Researcher: This site mixes an exposed strand edge, a greasy patch and a rim of polar and charged side chains. How does one minibinder satisfy all three? The target is restriction endonuclease subunit S from Dyadobacter, or possibly one domain of it.

Target sequence: MEFLKPIKYFDFEDCEEAKLGAVATITTGCQYAQFEWPDENLQPFTLIEKLVGDSIILGEQKYMRVSEREKKKFGFQHGDIIFTHNSSSSQLGNCVLYDLPHFVLHTKYLRIVANERVNSHFLLLMLTQLCLEGNIHRIAKQKGSVYYVSIEDLKRLKILVPTIEHQKQLLDFHIRA

Starting binder: MSIKISFEDGRLSIAFFEGKITEKEFLKERREFLKLRKEENKNGASRKTRRAFRMIALVLLYFYKKFFKN

Folding the sequences together gives this model.
């Protein structure tokens, strides 16, 4: 019989606190462009229908004329966080990492892009935790069955920012369940 | 695997050990953690202590999703 020894130990005794706006940029999508029939000069795109768990459910592929500047400004990129800020109560605060090969355009979701102070996966976990703790709903406004959180209120939320090394320690840890 | 959360001298930590843990056992540990957090907040936990509780809550969320969510 062997004595138990921990395979991993976490002790984040002291973490910096920062506003979300200090570690990420948060932007809205563009207005929905004119739907057109496919041709070689149109960019195929999709809209997000909904977020379910860690999955992105897409609507039908559509086509639009969009400049390269607009594509970069309003399209999701790998590692971006898709955040539900305008929805029913049950959907509010749902967020996932974007990891699709398609050009995805949105008008109903926020794009949250981590800066160099946080790993994007760590930031996703923090936002998820804030949502589960009710912090997103606490700052939301309600009209009927619809809830809305402004970008400015999101930016003011306080999050914990451990060192990059501590973020990596959490994300790289693998154990069997 | 087993999980031990300790709070000593204002220091909060979590350790993982070899072995198997069921979802039920994990959620039991999480419930005990939440009770501890609530009690310490009621007793006027310092800002440092409240931050530590938030970090452990995040660690528990990460591992729950990783090992028990599809």
């Amino acid at each position: 019989m062997e004595f138990l020894k921990p395979i991993k130990y976490f002790d984040f005794e002291d973490c910096e606190e920062a506003k979300l706006g200090a570690v990420a940029t948060i932007t809205t999508g563009c207005q929905y462009a004119q739907f057109e029939w496919p041709d070689e000069n149109l960019q195929p795109f999709t809209l997000i229908e909904k977020l379910v768990g860690d999955s992105i459910i897409l609507g039908e592929q559509k086509y639009m004329r969009v400049s390269e500047r607009e594509k970069k400004k309003f399209g999701f990129q790998h590692g971006d966080i898709i955040f539900t800020h305008n929805s029913s109560s049950s959907q509010l605060g749902n967020c996932v990492l974007y990891d699709l090969p398609h050009f995805v355009l949105h008008t109903k979701y926020l794009r949250i892009v981590a800066n160099e102070r946080v790993n994007s996966h760590f930031l996703l976990l923090m936002l998820t935790q804030l949502c589960l703790e009710g912090n997103i709903h606490r700052i939301a406004k309600q009209k009927g069955s619809v809830y809305y959180v402004s970008i400015e209120d999101l930016k003011r939320l306080k999050i914990l920012v451990p060192t990059i090394e501590h973020q990596k320690q959490l994300l790289d840890f693998h154990i069997r369940a | 695997m087993s999980i031990k959360i300790s709070f000593e001298d204002g220091r909060l930590s979590i350790a993982f050990f070899e072995g198997k843990i069921t979802e039920k056992e994990f959620l039991k540990e999480r419930r005990e953690f939440l009770k501890l957090r609530k009690e310490e907040n009621k007793n006027g936990a310092s800002r440092k202590t409240r931050r530590a509780f938030r970090m452990i809550a995040l660690v528990l969320l990460y591992f729950y999703k990783k090992f028990f969510k599809n």

Modeller: The structures and binding effects I describe are all predicted, not measured. The binder's second strand pairs with the target's backbone at Ile7, Lys8 and Phe10. Its second helix covers the target's hydrophobic Phe12, Phe122, Leu125 and Leu170, with polar Glu17, Gln129 and Glu133 around them.

Researcher: Would changing the binder's Ala15 to Ser and Leu58 to Ala likely compromise its hold on the target?

Modeller: Unlikely; the hold is predicted to tighten greatly. On the second helix, Leu58 lies against target Phe122, Leu125 and Met126, whereas Ala58 meets Leu125 and Gln129. Ser15, on the second strand, settles against target Pro6, and binder Leu12 gains a backbone hydrogen bond to target Phe12. A smaller residue may let the helix seat better, though this variant cannot separate the two changes. Both enter the baseline.

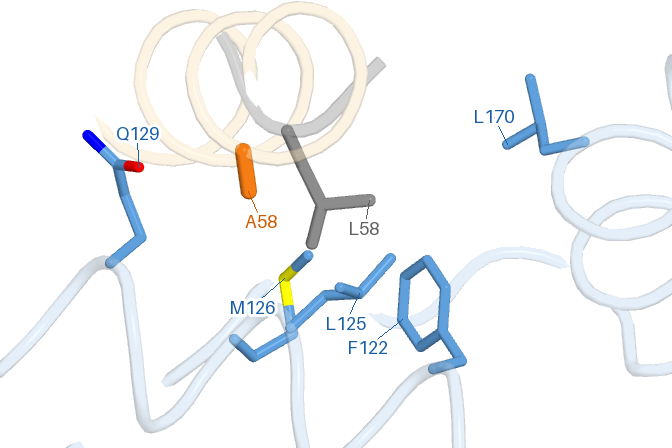
Leu58 to Ala, with the old side chain gray, the new one orange, and target Phe122, Leu125, Met126 and Gln129 blue. In every panel, a dashed line is a polar contact in that particular model; the discussion ignores those that don't recur across predictions.

Researcher: Does Leu61 to Arg turn this into a better or a worse binder?

Modeller: A better binder, by prediction. Leu61, a helical turn beyond Ala58, only grazes target Gln129 and Leu132. Arginine rests against Thr128 and Leu132 and hydrogen-bonds to Gln129. Its long stem and polar tip seem to suit this mixed surface. The change is carried forward.

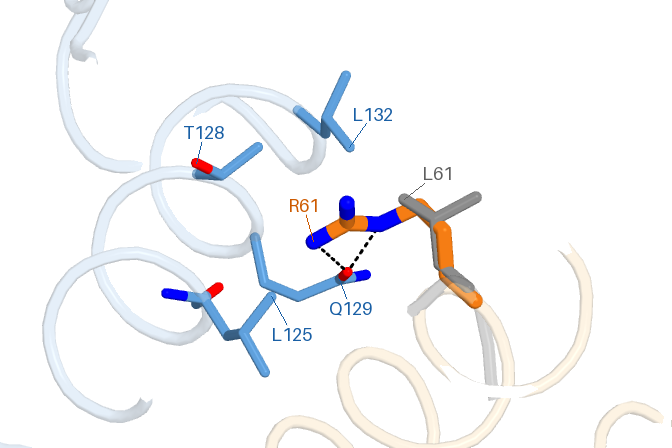
Leu61 to Arg beside target Leu125, Thr128, Gln129 and Leu132.

Researcher: Would Ile5 to Val, Arg51 to Leu and Arg54 to Gln hurt how the binder sticks?

Modeller: No, they are expected to help, actually. On the helix, Leu51 gives up a salt bridge to target Glu17 but lies against it, Lys158 and Ile159, while binder Arg47 takes over the bridge. Gln54 trades a salt bridge with target Glu133 for hydrogen bonds to Glu133 and Asn135, a natural role for an amide. Position 5, on the first strand, has no lasting target contact either way. All three join the baseline, their individual contributions unknown.

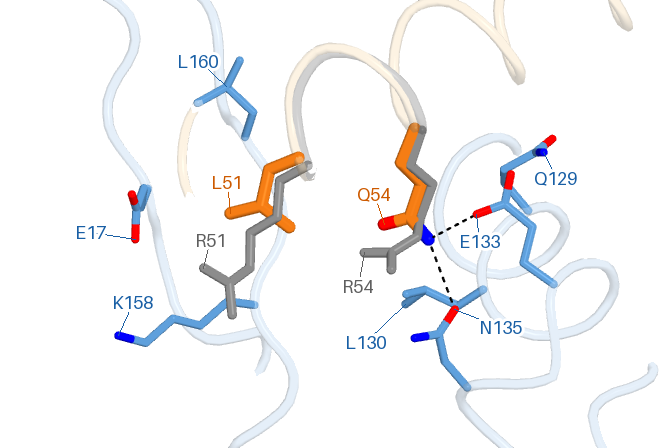
Arg54 to Gln and Arg51 to Leu, with target Glu17, Glu133, Asn135 and Lys158.

Researcher: Does the Ala57 to Lys variant lose affinity?

Modeller: No, predicted affinity is preserved. This helix alanine hardly reaches target Gln129 and Glu133. Lysine leans on Gln129 but forms no salt bridge with Glu133, so its charge apparently adds little. The baseline keeps alanine.

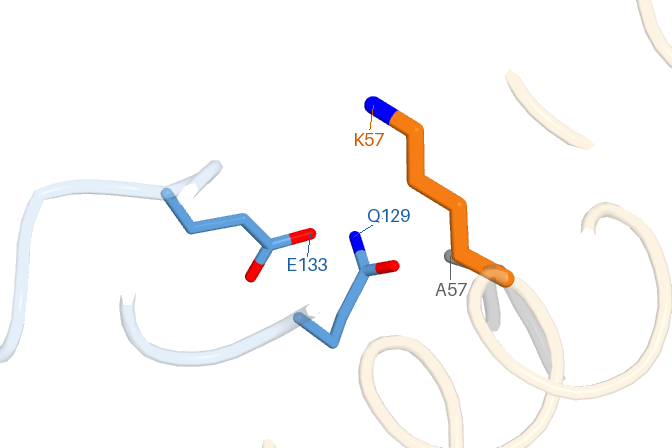
Ala57 to Lys near target Gln129 and Glu133.

Researcher: What's the likely effect of Phe17 to Tyr with Gln54 to Trp?

Modeller: A large loss in predicted binding. On the strand, Tyr17 keeps phenylalanine's contacts with target Leu4, Lys5 and Pro6. Trp54 spreads over target Gln129, Leu130 and Glu133, retaining a hydrogen bond to Glu133 but losing the one to Asn135. I suspect the bulky ring fits this polar rim poorly, although tyrosine could contribute. Neither is kept.

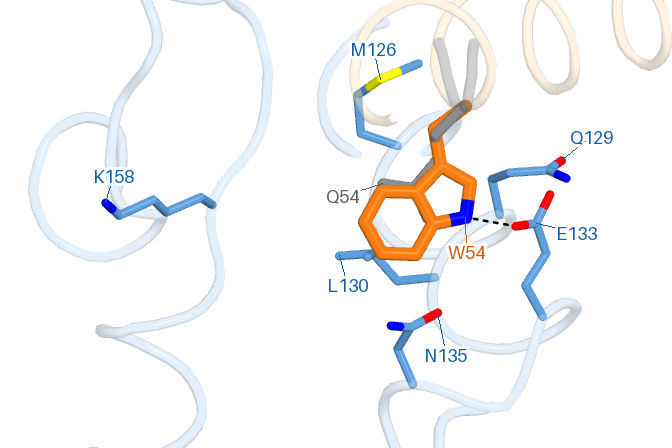
Gln54 to Trp among target Gln129, Leu130, Glu133 and Asn135.

Researcher: Would Ala57 to Gly likely compromise the binder's hold?

Modeller: Unlikely; the modelled hold stays about the same. Glycine just brushes target Gln129, and the methyl group it lacks makes little contact anyway. The baseline stands.

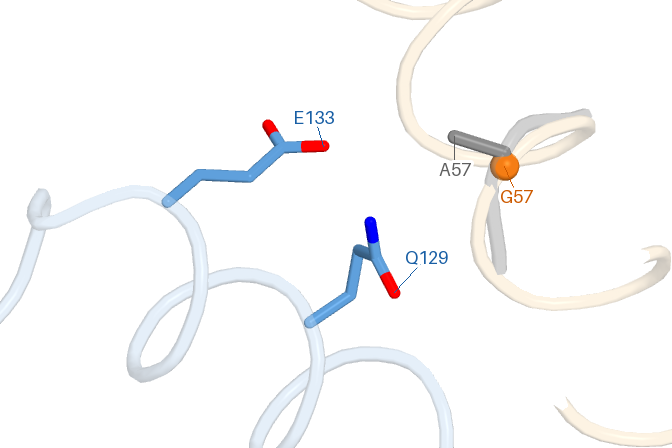
Ala57 to Gly beside target Gln129 and Glu133.

Researcher: Does Ala58 to Arg make a better or a worse binder?

Modeller: A far worse binder, as computed. Alanine touches target Leu125 and Gln129; arginine also reaches Met126 and Thr128 and hydrogen-bonds to Gln129. Meanwhile, binder Arg61 loses its Thr128 contact and its hydrogen bonds to Gln129 and the Leu125 backbone. I infer that a long, charged side chain crowds this partly hydrophobic spot, despite its added contacts. Ala58 stays.

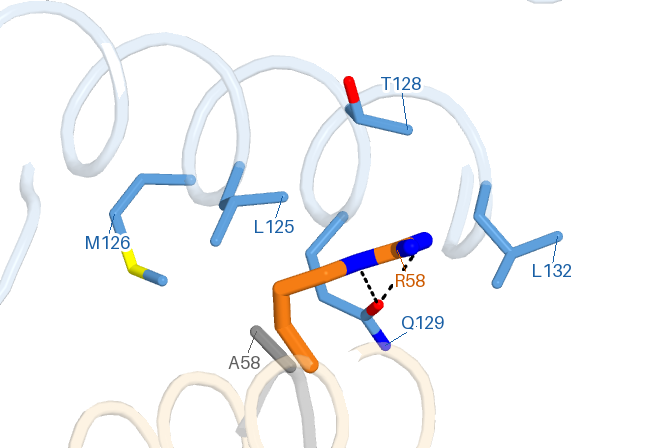
Ala58 to Arg among target Leu125, Met126, Thr128 and Gln129.

Researcher: Would Met1 to Trp, Leu12 to Tyr and Val59 to Met hurt how it sticks?

Modeller: Yes, they're predicted to hurt. The binder's first residue shifts from target Phe173 to Ile175. Tyr12 makes a backbone hydrogen bond to target Phe12, which the baseline's leucine now only skims. On the helix, Val59 touches target Leu170, while methionine extends to Phe122 and Leu125 as well. That might overfill the hydrophobic patch, but the contacts don't identify a cause. All three are dropped.

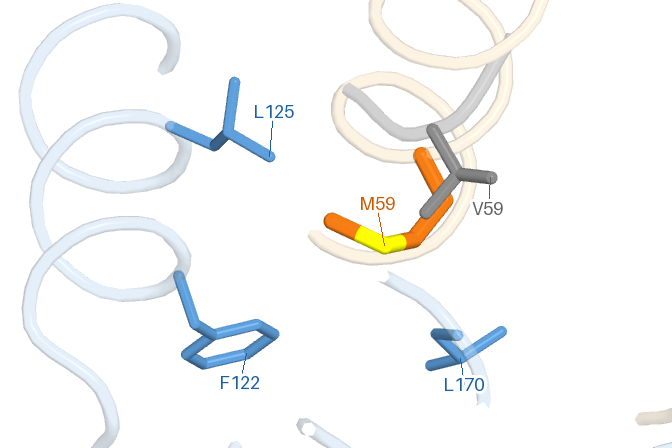
Val59 to Met with target Phe122, Leu125 and Leu170.

Researcher: Does the variant with Phe17 to Ile, Gln54 to Arg and Ile56 to Val lose affinity?

Modeller: Yes, computed affinity is lost. Ile17 keeps target Leu4 but lets go of Lys5 and Pro6. Arg54 regains the salt bridge to target Glu133 and loses the hydrogen bond to Asn135. Val56, on the helix, still touches target Phe12. Losing either the ring or the amide could explain the result. The baseline is unchanged.

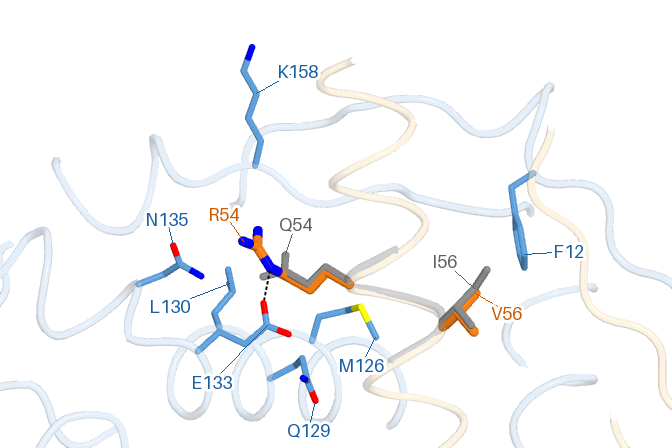
Gln54 to Arg and Ile56 to Val, with target Phe12, Gln129, Glu133 and Asn135.

Researcher: What's the likely effect of Phe16 to Tyr, Arg47 to Met and Phe63 to Val?

Modeller: Likely no real change in predicted binding. Tyr16 preserves the strand pairing and adds a hydrogen bond to the backbone of target Leu170. On the helix, Met47 forfeits the salt bridge to target Glu17, and Val63 still meets target Phe173. Binder Arg61 loses its hydrogen bonds here too, so their loss is not always decisive. Gains and losses may cancel, and nothing is carried forward.

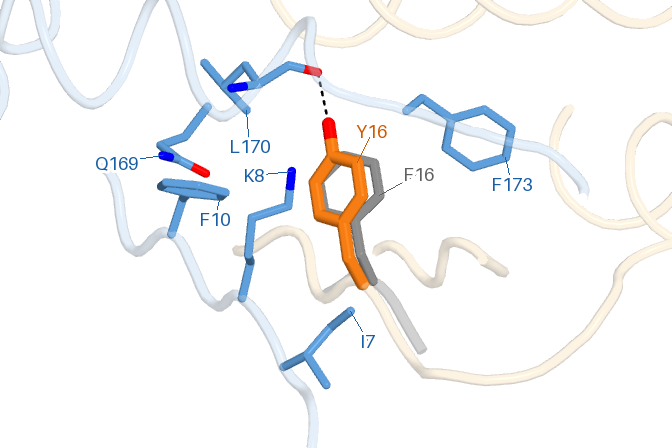
Phe16 to Tyr among target Lys8, Phe10, Leu170 and Phe173.

Researcher: Would Tyr62 to Gln likely compromise the hold?

Modeller: Unlikely; it is expected to stay about the same. From the helix, tyrosine lies against target Leu125, Leu171 and Phe173. Glutamine loses only Leu171, suggesting that an aromatic ring is dispensable here. The baseline retains Tyr62.

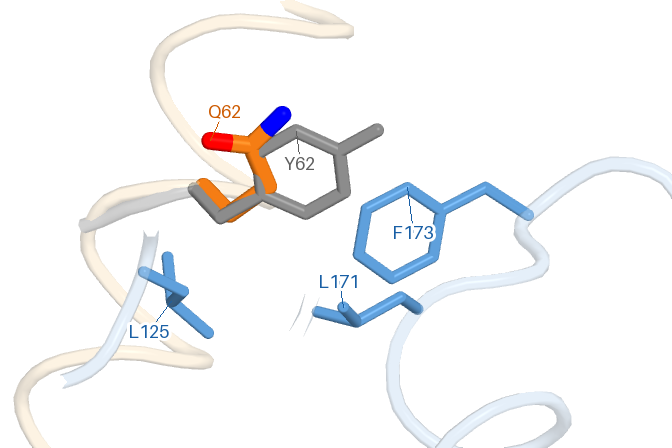
Tyr62 to Gln beside target Leu125, Leu171 and Phe173.

Researcher: Do Arg47 to Lys and Tyr62 to Met make a better or a worse binder?

Modeller: Neither; it stays comparable in the predictions. Lys47 loses the salt bridge to target Glu17, but may also ease arginine's repulsion with target Lys158. Flexible, hydrophobic Met62 covers the same target residues as tyrosine. Neither change is adopted.

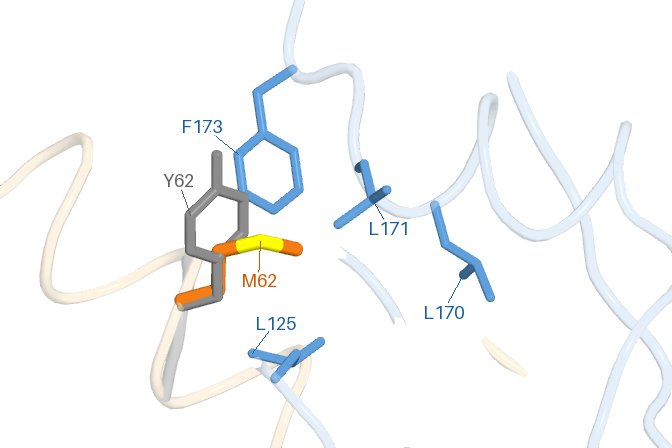
Tyr62 to Met with target Leu125, Leu170, Leu171 and Phe173.

Researcher: Would Leu12 to Phe and Phe17 to Trp hurt how the binder sticks?

Modeller: No, the prediction shows no real effect. The binder's new Phe12 rests against the target's Phe12 and forms a backbone hydrogen bond with it. Trp17 keeps target Leu4 and Pro6, loses Lys5, and hydrogen-bonds to the Leu4 backbone. The contacts don't explain why these additions bring no gain. The baseline stays.

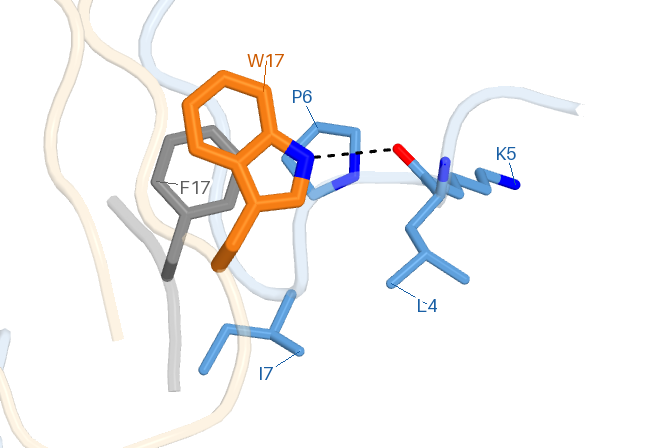
Phe17 to Trp near target Leu4, Lys5, Pro6 and Ile7.

Researcher: Does the variant with Leu12 to Lys, Ala58 to Leu and Arg61 to His lose affinity?

Modeller: Yes, predicted affinity falls sharply. Lys12 makes the backbone hydrogen bond to target Phe12, and Leu58 adds target Met126 to alanine's contacts. The shorter His61 keeps target Leu132 but loses Thr128 and arginine's hydrogen bonds. Renewed bulk at 58 and reduced reach at 61 both fit the earlier variants, though neither is isolated here. None is kept.

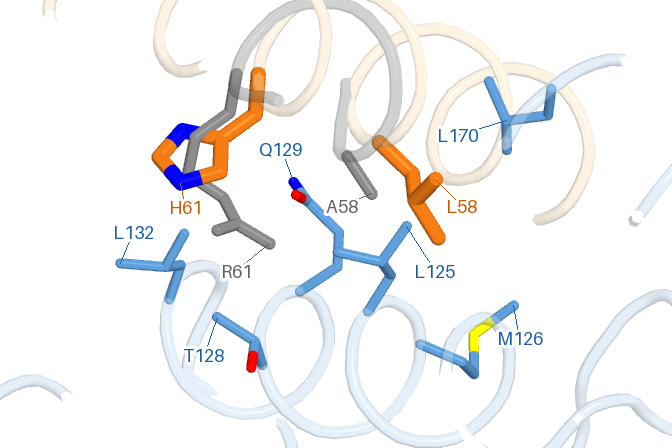
Ala58 to Leu and Arg61 to His, with target Leu125, Met126, Thr128, Gln129 and Leu132.

Researcher: What's the likely effect of Lys48 to Gln?

Modeller: Likely no real change in modelled binding. Early in the helix, Lys48 hydrogen-bonds to the backbone of target Glu13 and Cys15 and touches Leu160. Glutamine merely grazes Leu160. Those bonds may be worth little because water can replace them. Lys48 remains.

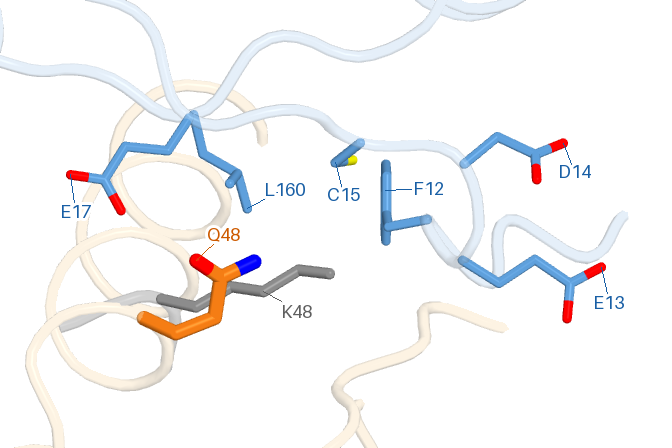
Lys48 to Gln near target Glu13, Cys15 and Leu160.

Researcher: Which design comes out best overall?

Modeller: The one carrying Ile5 to Val, Ala15 to Ser, Arg51 to Leu, Arg54 to Gln, Leu58 to Ala and Leu61 to Arg. It is predicted to bind far better than the start, with a confidently modelled interface.

Its sequence: MSIKVSFEDGRLSISFFEGKITEKEFLKERREFLKLRKEENKNGASRKTRLAFQMIAAVLRYFYKKFFKN

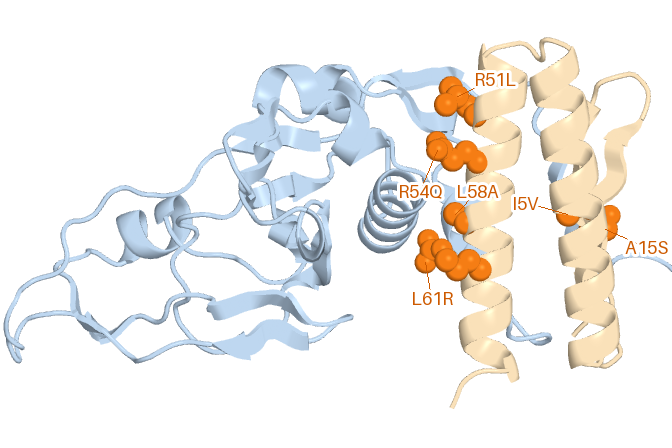
The whole final complex, with the target pale blue, the binder pale orange and side chains that differ from the start as orange spheres.

Researcher: So what does this target want from a binder?

Modeller: The predictions favor a paired strand beside a closely seated helix. Binder Ile14 and Phe16 supply backbone hydrogen bonds and cover target Phe10, while aromatic Phe17 lies over target Leu4 through Pro6. Binder Met55, Ile56 and Val59 cover the hydrophobic patch, and Tyr62, Phe63 and Phe67 gather around target Phe173.

The clearest preferences are a small side chain at binder position 58 and arginine at 61, reaching target Thr128, Gln129 and Leu132. Glutamine at 54 and leucine at 51 appear to suit the rim, though neither is tested alone. Positions 47, 48, 57 and 62 tolerate the substitutions tried.

The predictions argue against bulk at 58 and, less certainly, at 54 and 59. They also caution against adding contacts for their own sake, since a side chain can touch more of this target while the computed binding weakens.